Biochemist: The site on this RelE/ParE family toxin from Dyadobacter mixes greasy aromatic side chains with charged ones and exposed backbone. How does an 88-residue minibinder cover the first while satisfying the rest?

The target: MALYNILLLKTAEIELNESYEWYEKQKVGLGNNFIGAISSCLSSIAGNPYKYSKRYGYELRFAPVLVFPFIIAYRAIKDDRVIHIVSIFHTSRNPKKFFS

The starting binder: MKKRFEALKNFILKKANDEQRKALLKAYNSAKTDSQIIDALIEAYKALADASDDPDDEDLEEIFYILVELYYLNKIAKGEDSEIKKLR

In silico complex, binder last:
């Protein structure tokens, strides 16, 4: 099976970096564990972009990250075999603040 | 996107009280761009969430995820989230 290339959109990259730094401030090495969990989820998405459901959405799919309370929002661009990672967000984050 | 905007608006209107319904319709009907429509829907969602006693409200969760999708698809369509990096 052909793997899809993972491309982080700007928002997702910022969210990933901010979360990494936050976890490293809590405990040295915890940010690396977080990145490992994100990478594992991204590999799962790349191997089968349709594994995770669209939930309530039309085009975006939502993959839960193991161990850490995060969801990866993404979409597959079939023609280019590319996956756009749109957002990597905390599941217990205040939903109103997400849009601010 | 227009069909999704209308569907979400109607979903919110069913859940809204009279004051919230009037506010949403005013903002939605005066909106000229997709961004303005999305902003109107977001403000309506915030009003529902502020008034809610139930943190596990499944309708609010559904509205949230639909809004996340509409928000990011609009940003992509406008080119506002165009920087893309490979994760290695």
């Amino acid at each position: 099976m052909a793997l899809y290339n993972i491309l982080l959109l700007k928002t997702a990259e910022i969210e990933l970096n901010e979360s990494y730094e936050w976890y490293e401030k809590q405990k040295v090495g915890l940010g690396n564990n977080f990145i490992g969990a994100i990478s594992s989820c991204l590999s799962s998405i790349a191997g089968n972009p349709y594994k995770y459901s669209k939930r309530y959405g039309y085009e975006l799919r939502f993959a839960p990250v193991l161990v850490f309370p995060f969801i990866i929002a993404y979409r597959a661009i079939k023609d280019d075999r590319v996956i756009h990672i749109v957002s990597i967000f905390h599941t217990s984050r205040n939903p109103k603040k997400f849009f601010s | 996107m227009k069909k999704r905007f209308e569907a979400l608006k109607n979903f919110i209107l069913k859940k809204a009280n009279d004051e919230q319904r009037k506010a949403l319709l005013k903002a939605y009907n005066s909106a000229k761009t997709d961004s303005q429509i999305i902003d109107a829907l977001i403000e309506a969602y915030k009003a529902l969430a502020d008034a809610s006693d139930d943190p596990d409200d499944e309708d609010l969760e559904e509205i949230f995820y639909i809004l996340v999708e509409l928000y990011y698809l609009n940003k992509i369509a406008k080119g506002e989230d165009s920087e893309i990096k490979k994760l290695r």

Structural biologist: Mainly through its fourth helix, helped by its third helix and a terminal strand. Every structure and outcome here is a computed prediction, unchecked by experiment. Each trial mutates the incumbent, the best binder so far.

Biochemist: Does aspartate 56 to phenylalanine make it a weaker binder?

Structural biologist: No, predicted binding is about unchanged. Neither side chain at this loop position makes steady contact with the target, so Asp56 stays.

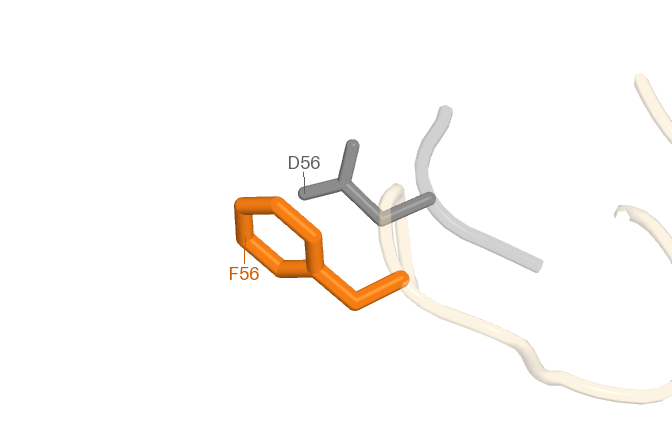
Aspartate 56 to phenylalanine, with no target residue near enough to draw; close-ups show old side chains gray, new ones orange and target residues blue. Here and below, any dashes link polar atoms that lie close in one sampled model; the text follows the consensus of the predictions, so the two can differ.

Biochemist: Does isoleucine 84 to alanine bring stronger binding than the incumbent's?

Structural biologist: No, it is predicted to roughly match. In the strand, Ile84 rests against target Leu7, Leu9 and His84; alanine instead touches target Lys10 and hydrogen-bonds backbone to backbone with Leu8. Bulk seems dispensable here, but Ile84 stays.

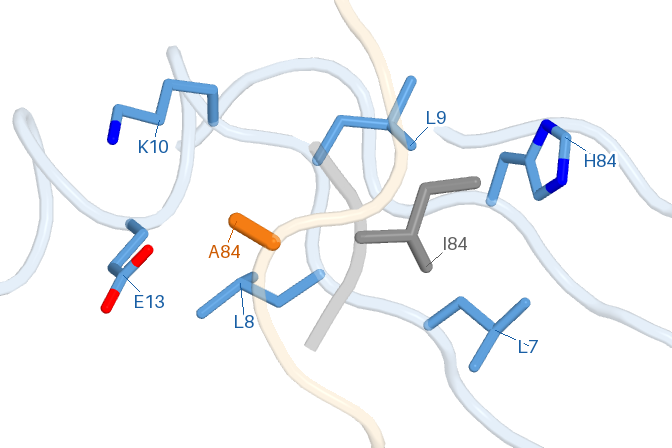
Isoleucine 84 to alanine, with target Leu7, Leu8, Leu9, Lys10 and His84.

Biochemist: What is your best estimate for alanine 49 to valine with leucine 70 to phenylalanine?

Structural biologist: Stronger binding, by this estimate, and both carry forward. Val49, in the third helix, meets target Lys96 as alanine does, perhaps covering more of its hydrocarbon stem. Position 70, in the fourth, makes no steady contact either way. Neither mutation can claim the gain alone.

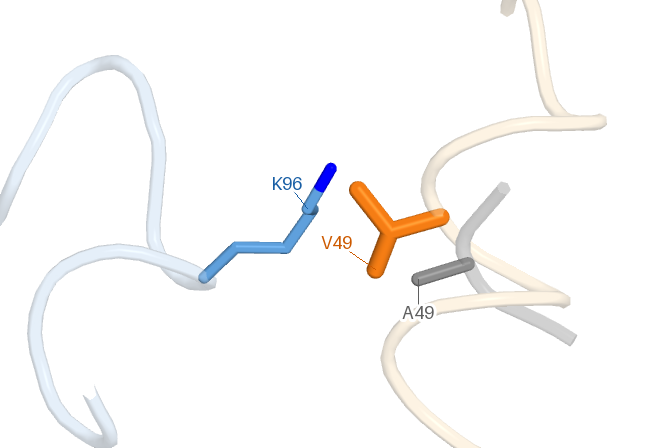
Alanine 49 to valine, with target Lys96.

Biochemist: On this new incumbent, does the aspartate 56 to phenylalanine variant hold on as well?

Structural biologist: Yes, about as well in the model. The position still lies clear of the target, and the mutation is dropped.

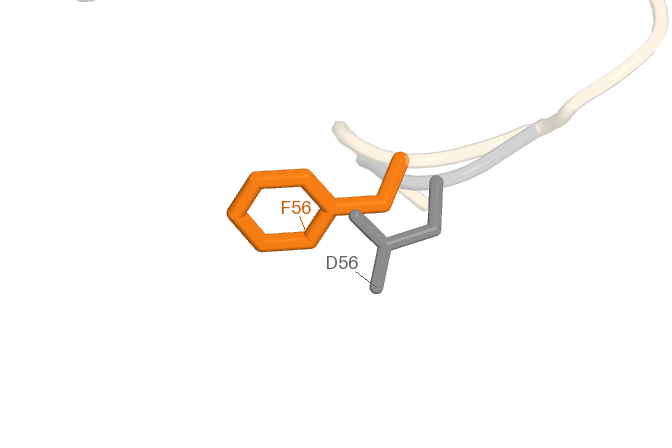
Aspartate 56 to phenylalanine, with no target residue within drawing range.

Biochemist: Does tyrosine 65 to valine with glutamate 69 to aspartate weaken binding?

Structural biologist: Yes, greatly, by prediction, and no reliable bound arrangement emerges. In the fourth helix, Tyr65 lies against target Arg55, Tyr56, Phe62, Ile71 and Phe89, while Glu69 hydrogen-bonds to the backbone of target Tyr58, Glu59 and Leu60. Either shorter replacement might fail to reach.

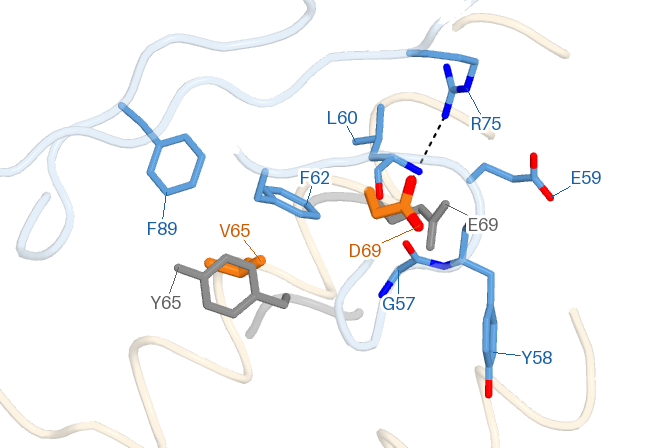
Tyrosine 65 to valine and glutamate 69 to aspartate, with target Tyr58, Glu59, Leu60, Phe62 and Phe89.

Biochemist: Does phenylalanine 64 to isoleucine improve on the incumbent?

Structural biologist: No, predicted binding weakens sharply, and the binder's placement becomes uncertain. Phe64 nestles among target Phe89, Pro95, Phe98 and Phe99. Isoleucine is also greasy, so the cluster probably needs the ring's size and flat shape.

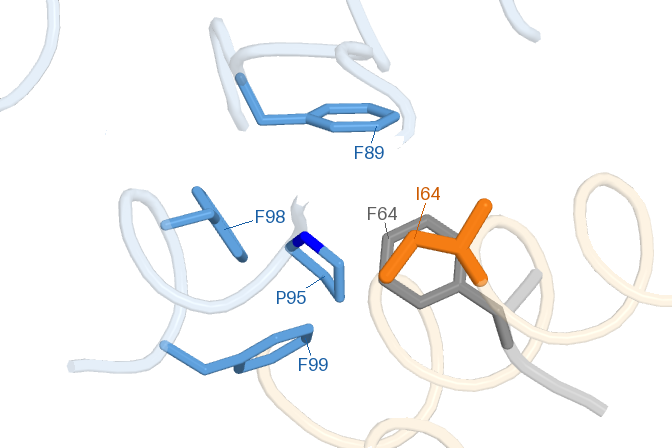
Phenylalanine 64 to isoleucine, with target Phe89, Pro95, Phe98 and Phe99.

Biochemist: Would glutamate 69 to phenylalanine with tyrosine 72 to leucine strengthen, weaken or preserve binding?

Structural biologist: Weaken it, by this estimate, leaving no trustworthy pose. Phenylalanine cannot make glutamate's hydrogen bonds to the target backbone, and leucine cannot make those from Tyr72 to target Glu15 and Ser87. This trial cannot separate the two.

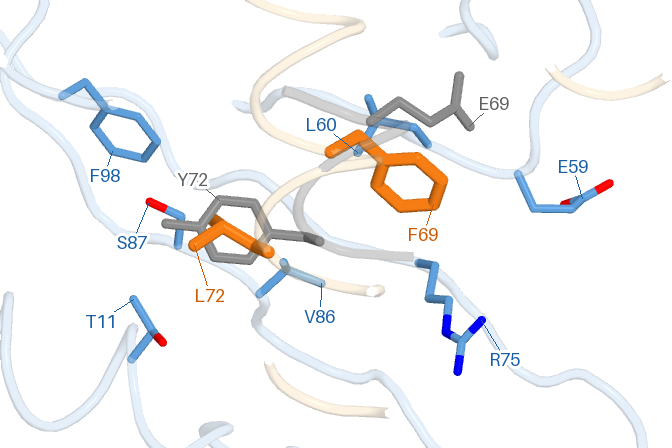
Glutamate 69 to phenylalanine and tyrosine 72 to leucine, with target Glu59, Leu60, Ser87 and Phe98.

Biochemist: With arginine 4 to valine and valine 68 to leucine, does the binder hold on as well?

Structural biologist: No, less well in the model. Position 4, in the first helix, still touches target Tyr58. Leu68 keeps target Phe62 and Phe98 but trades Phe99 for Phe89, while binder Phe64 loses target Pro95. Crowding is plausible, though losing the arginine may also matter.

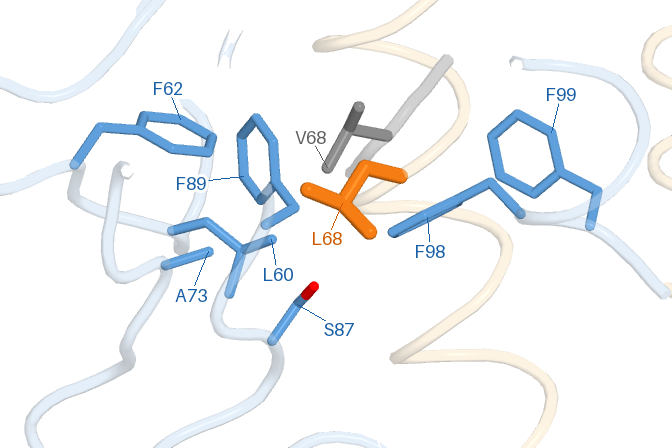
Valine 68 to leucine, with target Phe62, Phe89, Phe98 and Phe99.

Biochemist: Do tyrosine 65 to leucine and lysine 86 to methionine make a weaker binder?

Structural biologist: Yes, weaker as predicted. Leu65 keeps target Phe62 and Phe89 but loses Arg55, Tyr56 and Ile71. In the strand, Met86 rests on target Leu7, which the lysine only grazes. I suspect the missing ring.

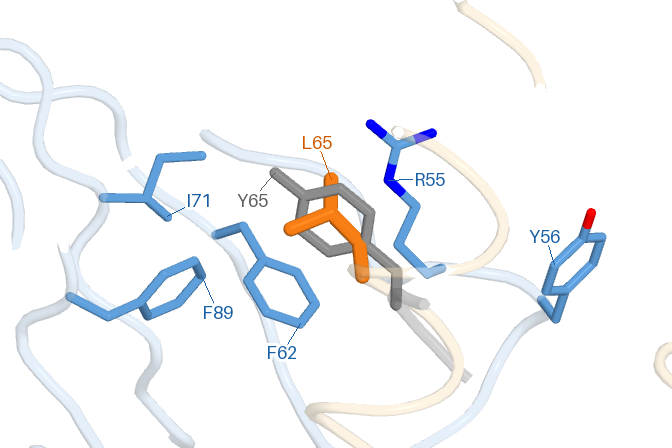
Tyrosine 65 to leucine, with target Arg55, Tyr56, Phe62, Ile71 and Phe89.

Biochemist: Does tyrosine 65 to valine alone bind more strongly than the incumbent?

Structural biologist: No, far more weakly by prediction, with no dependable pose. Valine presumably cannot span the tyrosine's pocket. It suffices for a collapse like the earlier one, leaving aspartate's effect at 69 unknown.

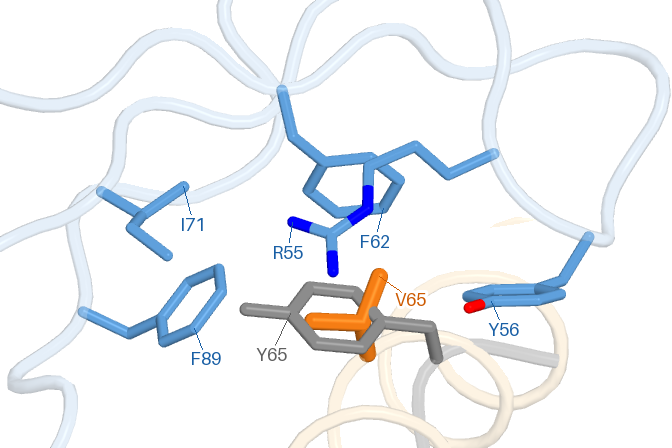
Tyrosine 65 to valine, with target Arg55, Tyr56, Phe62, Ile71 and Phe89.

Biochemist: What do you estimate for glutamate 62 to lysine?

Structural biologist: Much stronger predicted binding, making this the incumbent. Both fourth-helix side chains lean on target Tyr56, so that contact explains little. Elsewhere, binder Arg4 gains a salt bridge to target Glu59, and binder Tyr65 hydrogen-bonds to target Arg55 as binder Glu61 loses its bridge there. Reversing the charge may improve the local electrostatics.

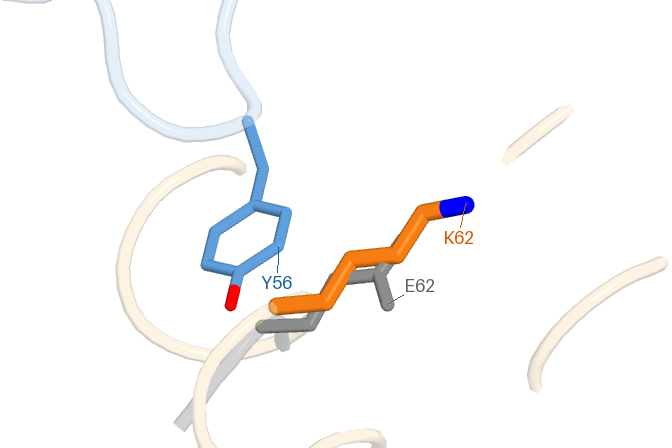
Glutamate 62 to lysine, with target Tyr56.

Biochemist: Does the phenylalanine 64 to arginine variant hold on as well?

Structural biologist: No, far less well in the model. Arginine hydrogen-bonds to the backbone of target Ser92 and keeps Pro95 and Phe98, but loses Phe89 and Phe99. Like isoleucine, it seems a poor substitute for a ring among rings.

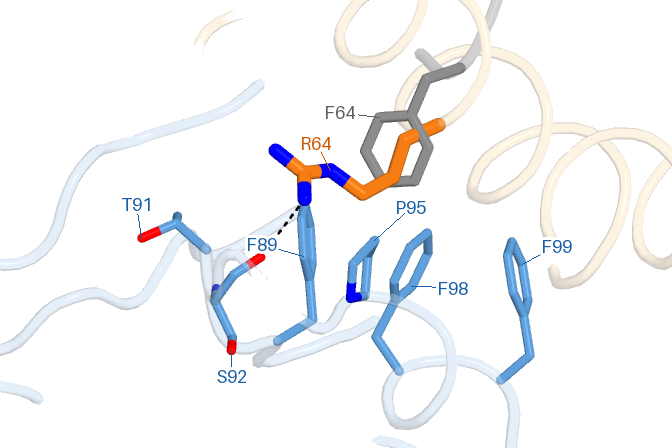
Phenylalanine 64 to arginine, with target Phe89, Ser92, Pro95, Phe98 and Phe99.

Biochemist: Does lysine 62 to arginine with tyrosine 65 to methionine weaken binding?

Structural biologist: Yes, the predicted loss is large. Arg62 still meets target Tyr56. Met65 retains target Tyr56 and Phe62 but loses Ile71 and Arg55, hydrogen bond included, making it the likelier cause.

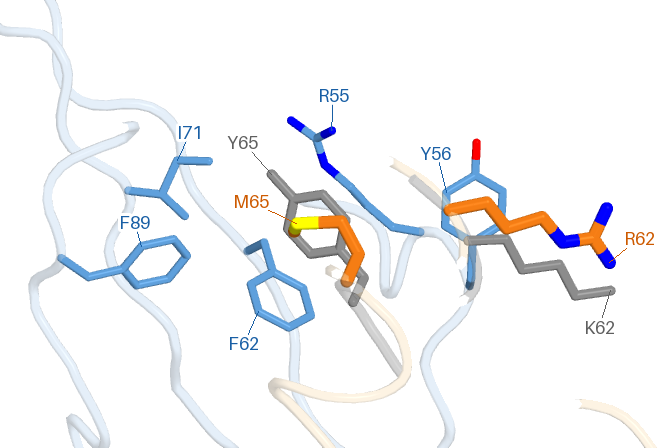
Lysine 62 to arginine and tyrosine 65 to methionine, with target Arg55, Tyr56, Phe62 and Ile71.

Biochemist: Does tyrosine 72 to leucine alone bring stronger binding?

Structural biologist: Yes, stronger binding is predicted, and it carries forward. Leucine gives up target Thr11 and the hydrogen bonds to Glu15 and Ser87, but still touches Val86, Ser87 and Phe98 and adds Leu60. Nonpolar fit apparently outweighs those bonds. That casts suspicion on Phe69 in the earlier pair, although the incumbent has since changed.

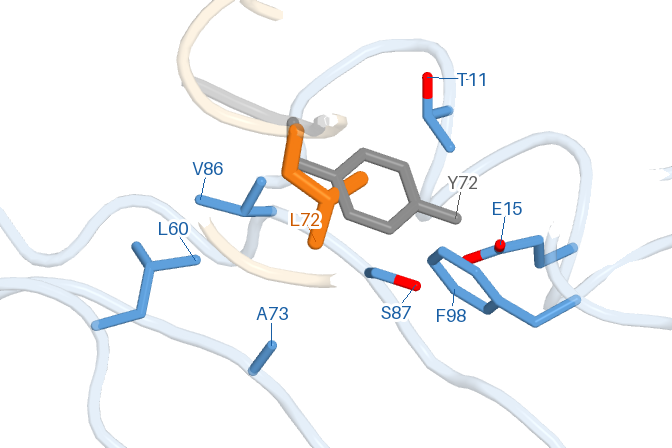
Tyrosine 72 to leucine, with target Thr11, Glu15, Leu60, Val86, Ser87 and Phe98.

Biochemist: Your estimate for glutamate 61 to glutamine with isoleucine 84 to valine?

Structural biologist: They strengthen binding, by this estimate, and both are kept. Position 61, in the fourth helix, only brushes the target either way. Val84 preserves the backbone bond to target Leu8 and contact with Lys10 and Glu13. Binder Phe70 now reaches target Tyr58 and binder Arg4 regains a bridge to target Glu59, but the mutated residues' own contacts don't explain the gain.

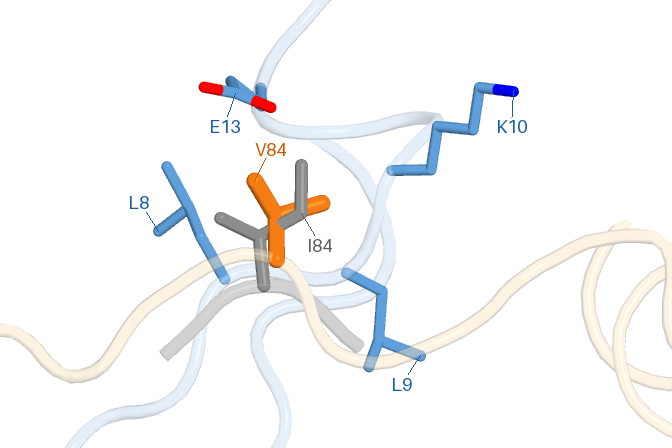
Isoleucine 84 to valine, with target Leu8, Leu9, Lys10 and Glu13.

Biochemist: With lysine 62 to arginine and aspartate 81 to asparagine, does it hold on as well?

Structural biologist: Yes, about equally in the model, so the incumbent stands. Arg62 keeps target Tyr56. In the loop, Asn81 preserves aspartate's hydrogen bonds to target Lys10 and Thr11 and adds one to the Val86 backbone. Arginine's apparent harmlessness further implicates Met65 earlier.

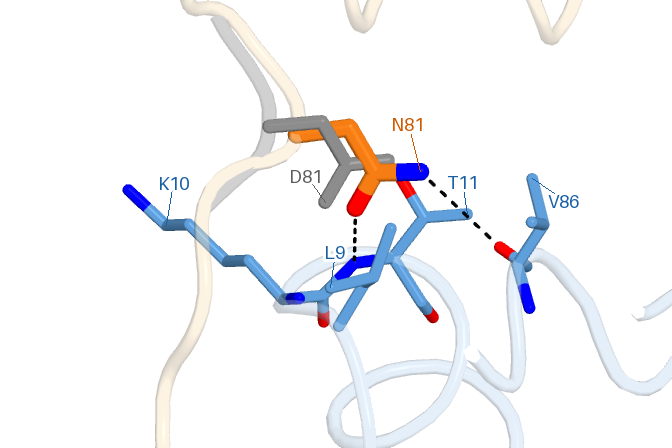
Aspartate 81 to asparagine, with target Leu9, Lys10, Thr11 and Val86.

Biochemist: Do leucine 67 to tryptophan and leucine 73 to aspartate make a weaker binder?

Structural biologist: Yes, much weaker by prediction, with no credible pose. In the fourth helix, Leu67 touches target Phe99, and Leu73 target Glu59 and Leu60. Tryptophan may be too bulky, or aspartate repelled by that glutamate.

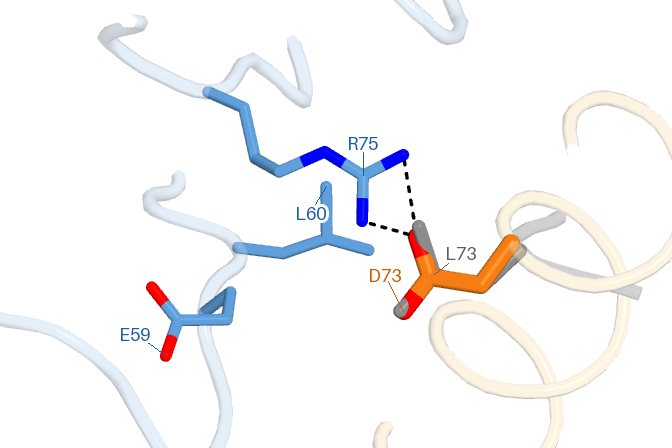
Leucine 73 to aspartate, with target Glu59, Leu60 and Arg75.

Biochemist: Does leucine 72 to tyrosine with leucine 73 to phenylalanine improve on the incumbent?

Structural biologist: No, predicted binding falls steeply. Tyr72 gains target Leu9 but loses Ser87 and Phe98, without recovering its former hydrogen bonds. Phe73 exchanges target Leu60 for Arg75. Adjacent rings may overcrowd this patch.

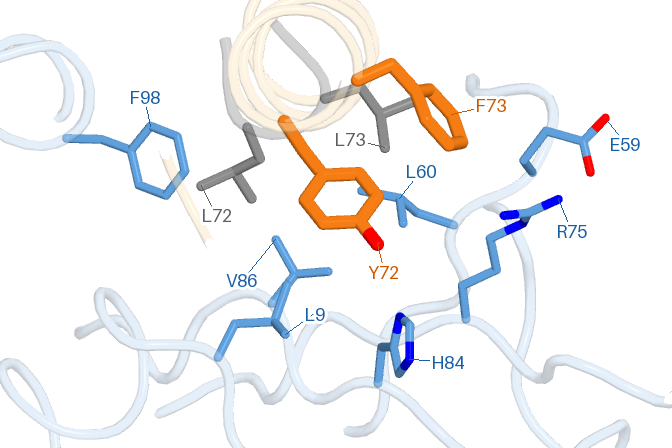
Leucine 72 to tyrosine and leucine 73 to phenylalanine, with target Leu9, Leu60, Arg75, Val86 and Phe98.

Biochemist: Which design comes out best?

Structural biologist: The one carrying Val49, Gln61, Lys62, Phe70, Leu72 and Val84, predicted to bind far better than the start, with a confidently modelled interface.

Its sequence: MKKRFEALKNFILKKANDEQRKALLKAYNSAKTDSQIIDALIEAYKALVDASDDPDDEDLQKIFYILVEFYLLNKIAKGEDSEVKKLR

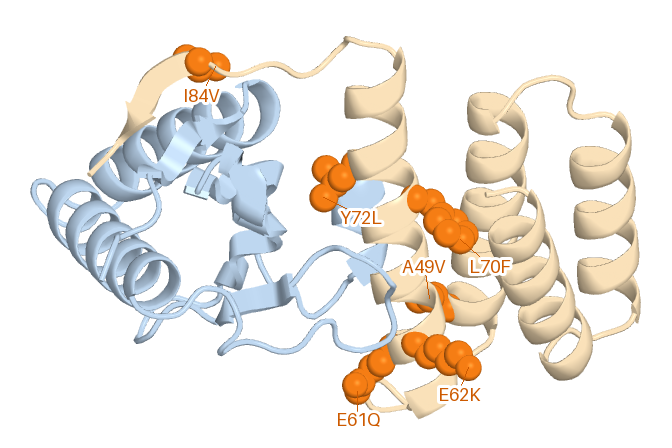
The final complex, target pale blue and binder pale orange, with side chains that differ from the start as orange spheres.

Biochemist: So what does this target want?

Structural biologist: The predictions favor a fourth helix anchored by aromatics: Phe64 in the target's phenylalanine cluster, and Tyr65 reaching target Arg55, Tyr56 and Phe62. They favor a positive side chain over glutamate at 62, and leucine over tyrosine at 72. Less certainly, since these change only in pairs, they favor keeping Glu69 for the target's exposed loop backbone and compact nonpolar residues at 67, 68 and 73. Hydrogen bonds from binder position 81 and the strand secure the target's Ile6 to Thr11 stretch, with room for variation at 84. Avoid removing either anchor ring, and be wary of extra bulk around them or an acid at 73.